A protein surface that mixes charged side chains with exposed nonpolar ones poses a double problem: a binder has to cover the nonpolar groups while compensating any charges that it takes out of water. The site studied here, a largely helical surface of a death domain-containing protein from a scallop (Pectinidae), was of this kind.

Target sequence: MAQTATSMTPEQVKKIEANYAEIVKNVQADDIMDYFVDQGYFSIEDVVEDIMRGKTPQDQIERLVMLLHQKRSKAGIFDFFLNQLAEHSNEDLAKKIRETEKRPIQVSENGAGDDRYPEIPEKLKIKSVTDKYAMFLSKTFPPQKLIAFGACLGFNDVEISQVQADNEKYGGSTVIHQLIVRWKNRTGRSATLGTLHNLFQEHSDDIDLNSEAYAKALDKIIKS

Starting minibinder, 64 residues: MSLKKIVYKILKKFAIYLRDYPDDEDGEELFKIYKILKKIYRFLNRVENGEGSEDDFFEYFKKN

The predicted pose of the binder on its target:
């Protein structure tokens, strides 16, 4: 296949994003990160000052996935990543990522053939966003969309960079979590799931919201 | 194992230590050593990629 010689395509980015939770759950950054340095995809700083600052394996692989997105223009990085998964006990996941399909966005308002953006149940719209809800939601957003996500919540670049600098040692999902918590505290009594859902809906293309992961997070909130 | 790979392994060990002891006086001393090791790694990598000679080490280190 000729794609090993090209930048990561938008479809390939979406394949990684669609499988983000399974990547974070099953992949060990320690198994593969050195090979990215050897191949020239990552610098030593990417490993020693970013990935390895993660205090848990989950945090480290989240940082690695963020670097994949930041380096997406480097030729062949998608296939290299999948090859690393296959060579390090994640062959089934590598196949799943490669075989994941994303349908084009439909022009229809109702999206009869593509349900990319779930409706929030009416009973959830009035619920105040808690730290627990923010935690469930933070795990559904890939950290490579951090700037767009922070802008969606109304933060400027300085504020986003500050939260990132303060929290990136704990992993990308923690940075997202803290942005939601700061938004909640700034917004006050209006910080409901309905308000947050409307912001996500309004900016859905900018933050590249994964509808399946988001629906699962809403389900966890219902069952909590 | 190449000298570049040895330096890289040492850098990873320093990164773990500095993660756990980031801002005390001992951490500052180790951070100075860490920065020197990064310069050495960058030099070795440049030589490996044909961008210099091992004989240029001291000139490179002074400038960078």

All structures and outcomes below were computed predictions, and none was measured in a laboratory. In the starting model, the binder's first helix lay across target D34, I44, V48 and M52 to K55, while its second met I44, E45, V48 and E49. Each variant made one substitution in the template, the best binder up to that point, and was compared with it.

## Variant 1: position 11

L to Y at position 11 was a large predicted loss for binding. Binder L11, in the first helix, had only grazed target I44 and V48, and with tyrosine the binder could not be placed reliably. The larger, more polar ring may not have fitted beside these nonpolar residues.

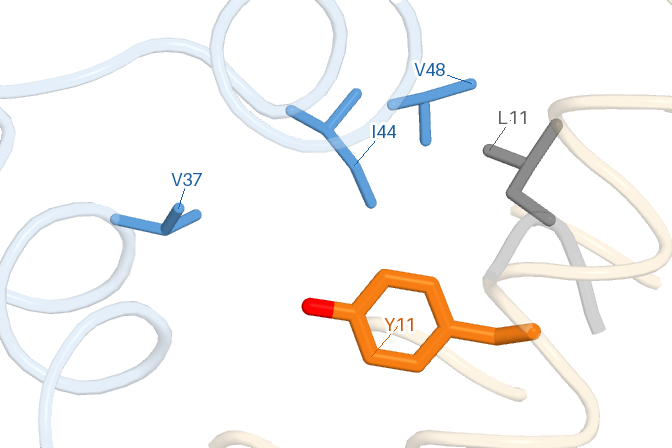
L to Y at position 11 near target V37, I44 and V48, with the old side chain gray, the new one orange and target residues blue. Dashes in these pictures mark polar contacts in a single prediction; the text goes by what most predictions agree on, which may be fewer bonds.

## Variant 2: position 42

For R to H at position 42, the model expected binding to rise sharply. In the binder's second helix, R42 had formed a salt bridge with target E45; histidine hydrogen-bonded to E45 and also rested against target I44. Its compact ring apparently suited this boundary between polar and nonpolar surface. This variant became the template.

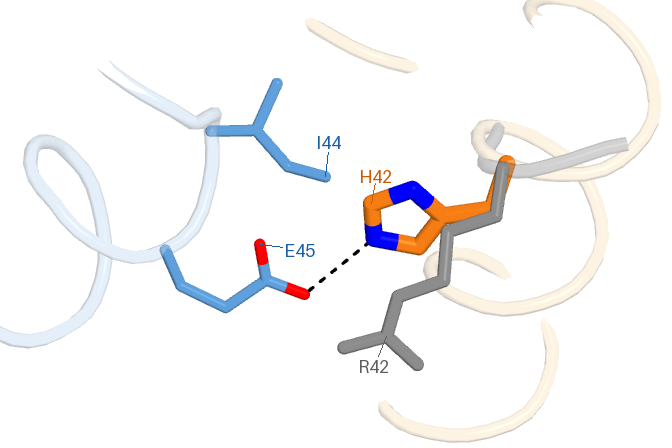
R to H at position 42, with target I44 and E45.

## Variant 3: position 38

Once K to Y at position 38 was introduced, the predicted interaction weakened greatly. Binder K38, in the second helix, had formed salt bridges with target E45 and E49. Tyrosine covered target I44, E45, V48 and E49 and hydrogen-bonded to E49, while binder A15 and R19 lost their packing against target V48 and R53, respectively. Broader local contact probably could not replace the positive charge.

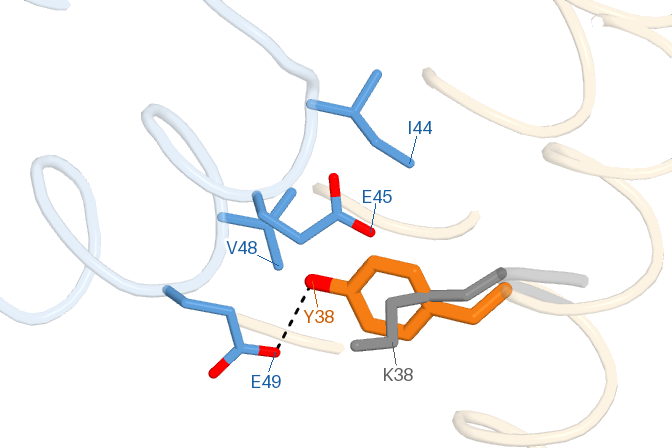
K to Y at position 38, with target I44, E45, V48 and E49.

## Variant 4: position 8

Y to K at position 8 was a large loss for modelled binding. Binder Y8, in the first helix, had lain against target D34 and I44 and hydrogen-bonded to D34. Lysine kept the packing and traded that bond for a salt bridge with target D38, but binder H42 lost contact with I44. A charge beside this nonpolar residue may have cost more than the new pairing returned.

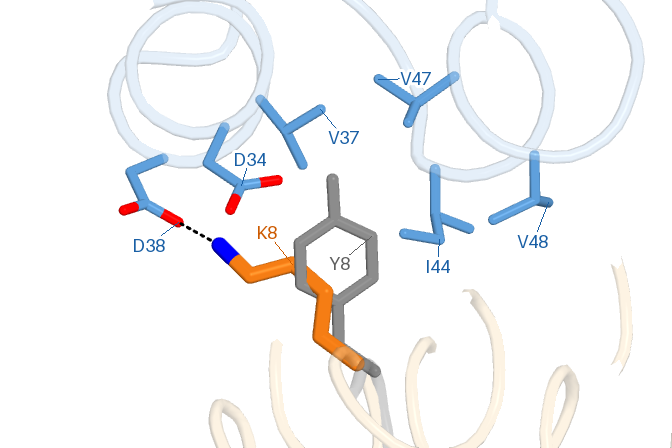
Y to K at position 8, with target residues including D34, D38 and I44.

## Variant 5: position 41

For Y to W at position 41, the model expected binding to hold. Binder Y41, in the second helix, had leaned on target I44. Tryptophan reached target V37 as well, and binder K38 gained contact with I44. The larger ring seemed to fit without benefit, so the template kept tyrosine.

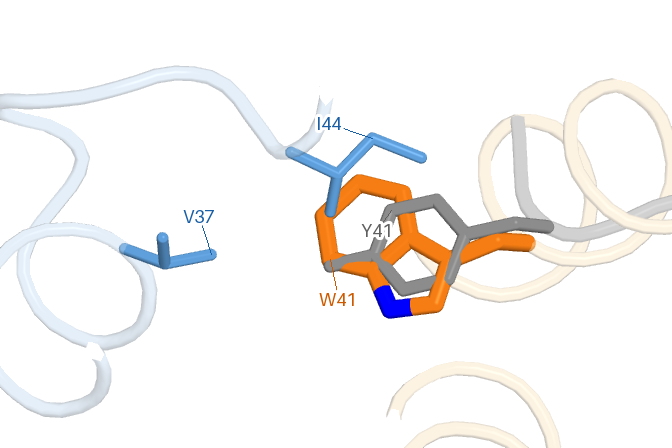
Y to W at position 41, with target V37 and I44.

## Variant 6: position 16

With I to K at position 16, the computed interaction persisted essentially unaltered. Binder I16, in the first helix, had packed against target M52, which lysine only brushed. That contact therefore appeared dispensable, although the substitution was not retained.

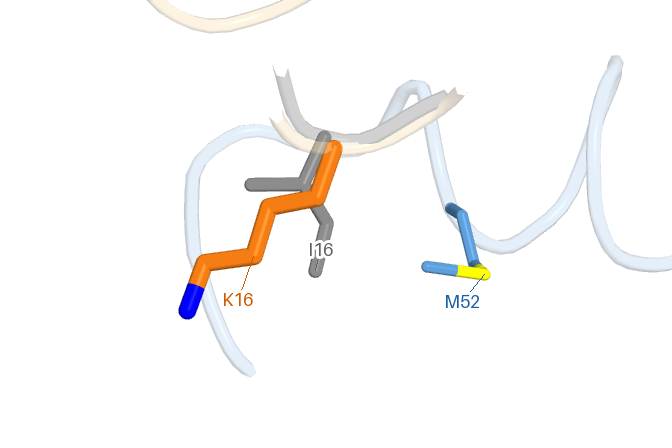
I to K at position 16, beside target M52.

## Variant 7: position 8

Y to L at position 8 was predicted to be binding-neutral. Leucine gave up tyrosine's contacts with target D34, including the hydrogen bond, but stayed against target I44. Taken with the lysine result, this suggested that uncharged cover for I44 mattered more than the bond. The template retained Y8.

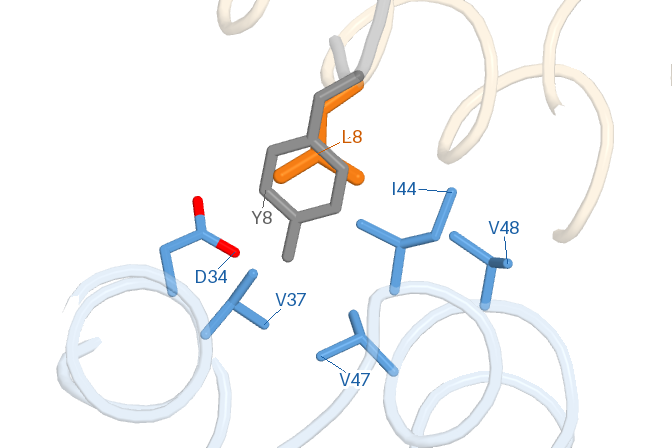
Y to L at position 8, with target residues including D34 and I44.

## Variant 8: position 38

For K to N at position 38, binding was expected to fall. Asparagine replaced the salt bridges to target E45 and E49 with a hydrogen bond to E45, and binder H42 no longer packed against target I44. Like tyrosine, it was uncharged, which supported the inference that these glutamates favored a cation.

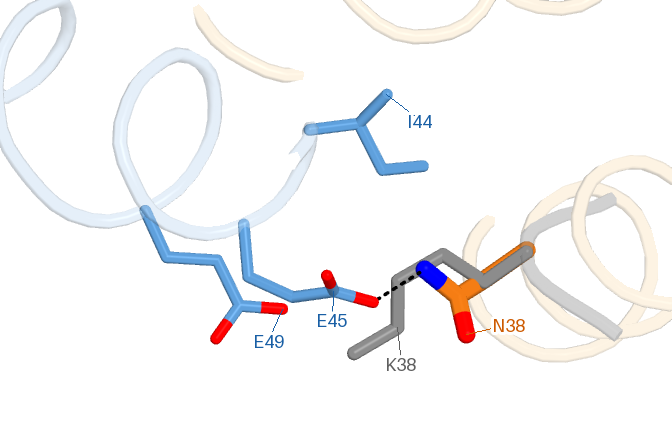
K to N at position 38, with target I44, E45 and E49.

## Variant 9: position 16

After I to T at position 16, the modelled interaction remained about as strong. Threonine, like lysine, scarcely reached target M52, again implying that isoleucine's packing there contributed little. The template was unchanged.

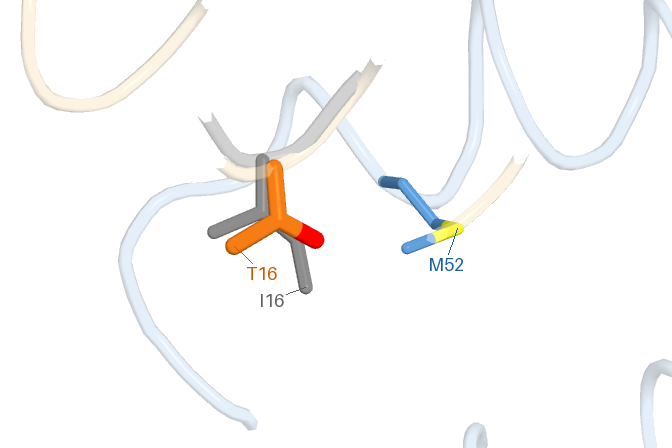
I to T at position 16, beside target M52.

## Variant 10: position 18

L to F at position 18 was a predicted gain for binding. Binder L18, in the first helix, had hardly met target R53, whereas phenylalanine settled against it, plausibly because aromatic rings associate well with arginine's flat, charged group. Binder A15 also gained contact with target M52, while binder R19 lost its hydrogen bonds to the backbone of target M52 and G54. This variant, which also carried H42, became the template.

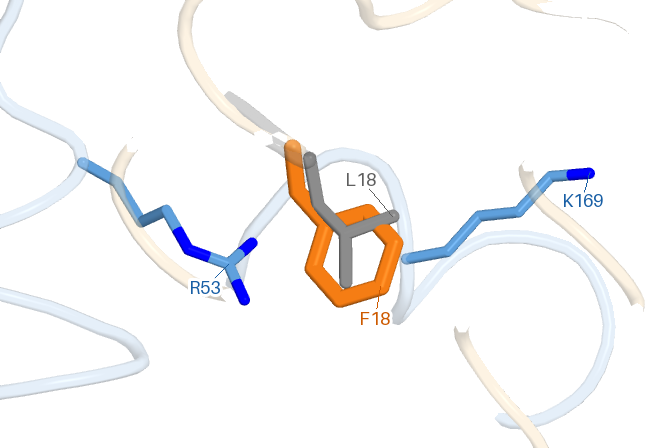
L to F at position 18 near target R53 and K169, with the old binder laid onto the new pose.

## Variant 11: position 19

For R to E at position 19, the model expected binding to fall steeply. Binder R19, in the first helix, had lain along target R53; glutamate made only glancing contact with target R53 and K55, although binder Y8 gained contact with target V37. An acid might have seemed suited to these basic neighbors, but lost packing or the wider site's acidity may have outweighed that attraction.

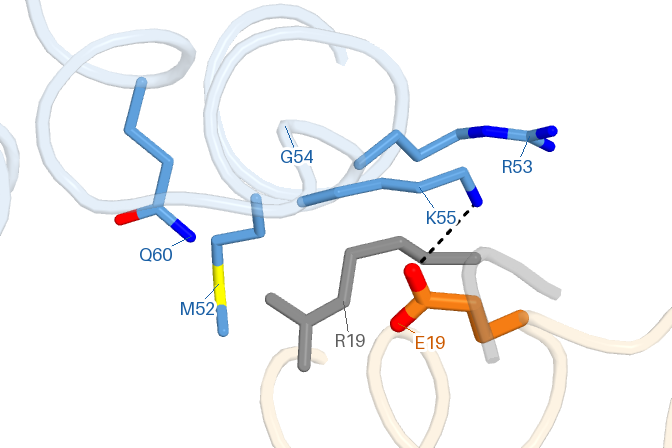
R to E at position 19, with target M52, R53, G54, K55 and Q60.

## Variant 12: position 12

Once K to E at position 12 was introduced, the predicted interaction weakened severely. Binder K12, in the first helix, had paired with target D34 in a salt bridge and packed against target M52. With glutamate, no dependable arrangement of the complex emerged, presumably because attraction to D34 had become repulsion.

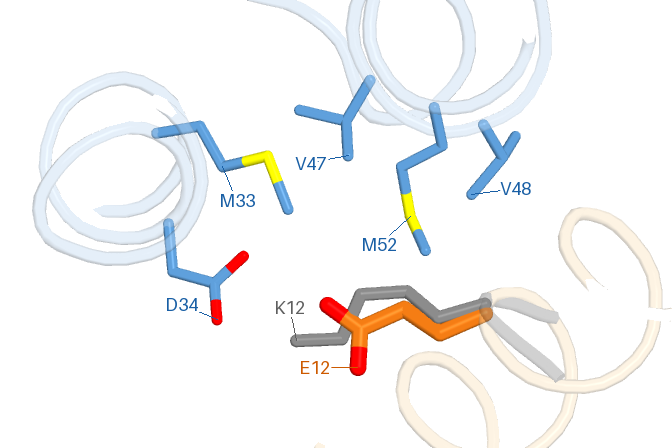
K to E at position 12 near target D34 and M52, with the variant laid onto the template's pose.

## Variant 13: position 17

Y to F at position 17 was neutral for computed binding. Neither ring at this first-helix position made lasting contact with the target. Binder F18 lost its packing against target R53 without evident cost, so that contact alone may not have explained the earlier gain. The template kept Y17.

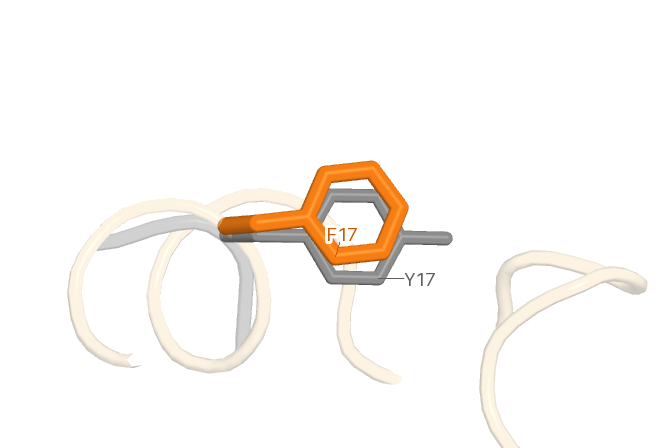
Y to F at position 17, with no target residue close enough to draw.

## Variant 14: position 10

For I to T at position 10, binding was expected to hold. This first-helix position had no consistent target partner before or after, which probably explained its tolerance. The substitution was not carried forward.

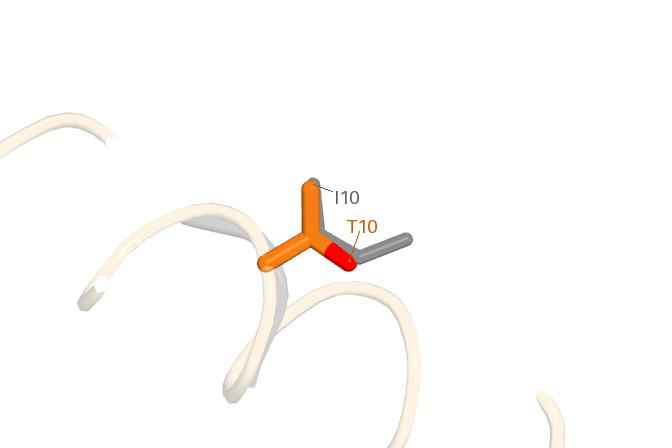
I to T at position 10, with no target residue near enough to show.

## Variant 15: position 35

With K to Y at position 35, the predicted interaction stayed much the same. Binder K35, in the second helix, had only skimmed target E168, and tyrosine found no stable partner. This charge seemed to contribute little, and the template stood.

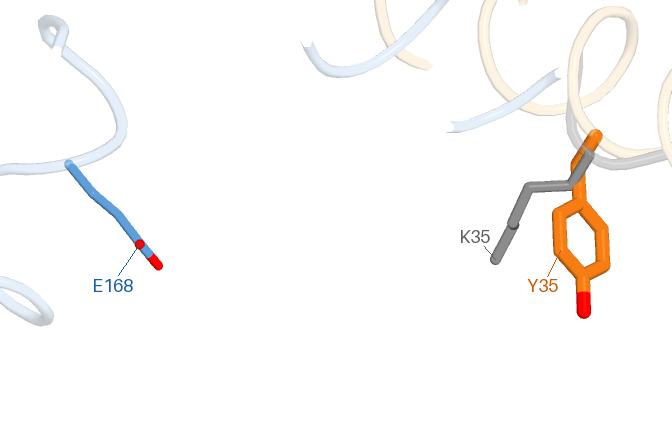
K to Y at position 35, near target E168.

## Variant 16: position 31

F to Y at position 31 was binding-neutral in the model. Binder F31, in the second helix, had rested against target E168 and K169, whereas tyrosine made no sustained contact. That packing appeared to be peripheral, and the template kept F31.

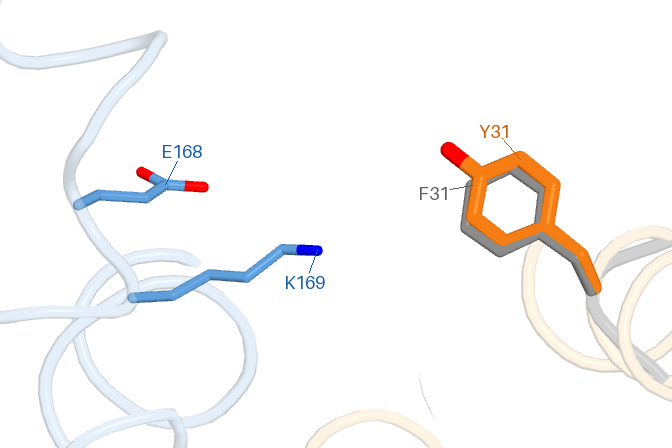
F to Y at position 31, with target E168 and K169.

## Variant 17: position 18

For F to K at position 18, the model expected binding to fall. Lysine made only marginal contact with target R53, against which phenylalanine had packed. Like the original leucine it lacked an aromatic face, and it may also have been repelled by the arginine. F18 was retained.

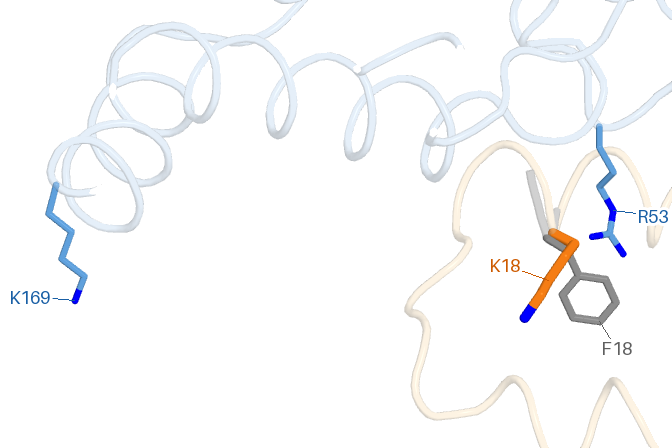
F to K at position 18, with target R53 and K169.

## The final design and the target's preferences

The best design was variant 10, combining R to H at position 42 with L to F at position 18. Its interface was modelled with confidence, and its predicted binding was far better than that of the starting design.

Final sequence: MSLKKIVYKILKKFAIYFRDYPDDEDGEELFKIYKILKKIYHFLNRVENGEGSEDDFFEYFKKN

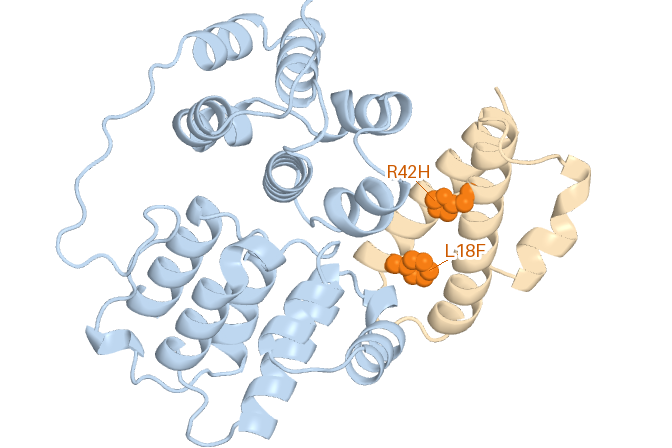
The final complex, with the target pale blue, the binder pale orange and the substituted side chains F18 and H42 as orange spheres.

The predictions favored positive charge at binder position 12, facing target D34, and at position 38, facing target E45 and E49. Around target I44 they favored histidine over arginine at binder position 42, and accepted tyrosine or leucine at 8 and tyrosine or tryptophan at 41. Beside target R53 they preferred phenylalanine at binder position 18 and arginine at 19. Binder A15 and Y34 contacted target V48, and binder P22 met target Y170, but these went untested; binder positions 10, 16, 17, 31 and 35 tolerated the substitutions tried.

On the same predictions, the binder changes to avoid were acids at 12 or 19, lysine at 8 or 18, uncharged replacements at 38, and a bulky tyrosine at 11. Overall, the model favored side chains that matched their local chemistry over those that merely touched more of the target.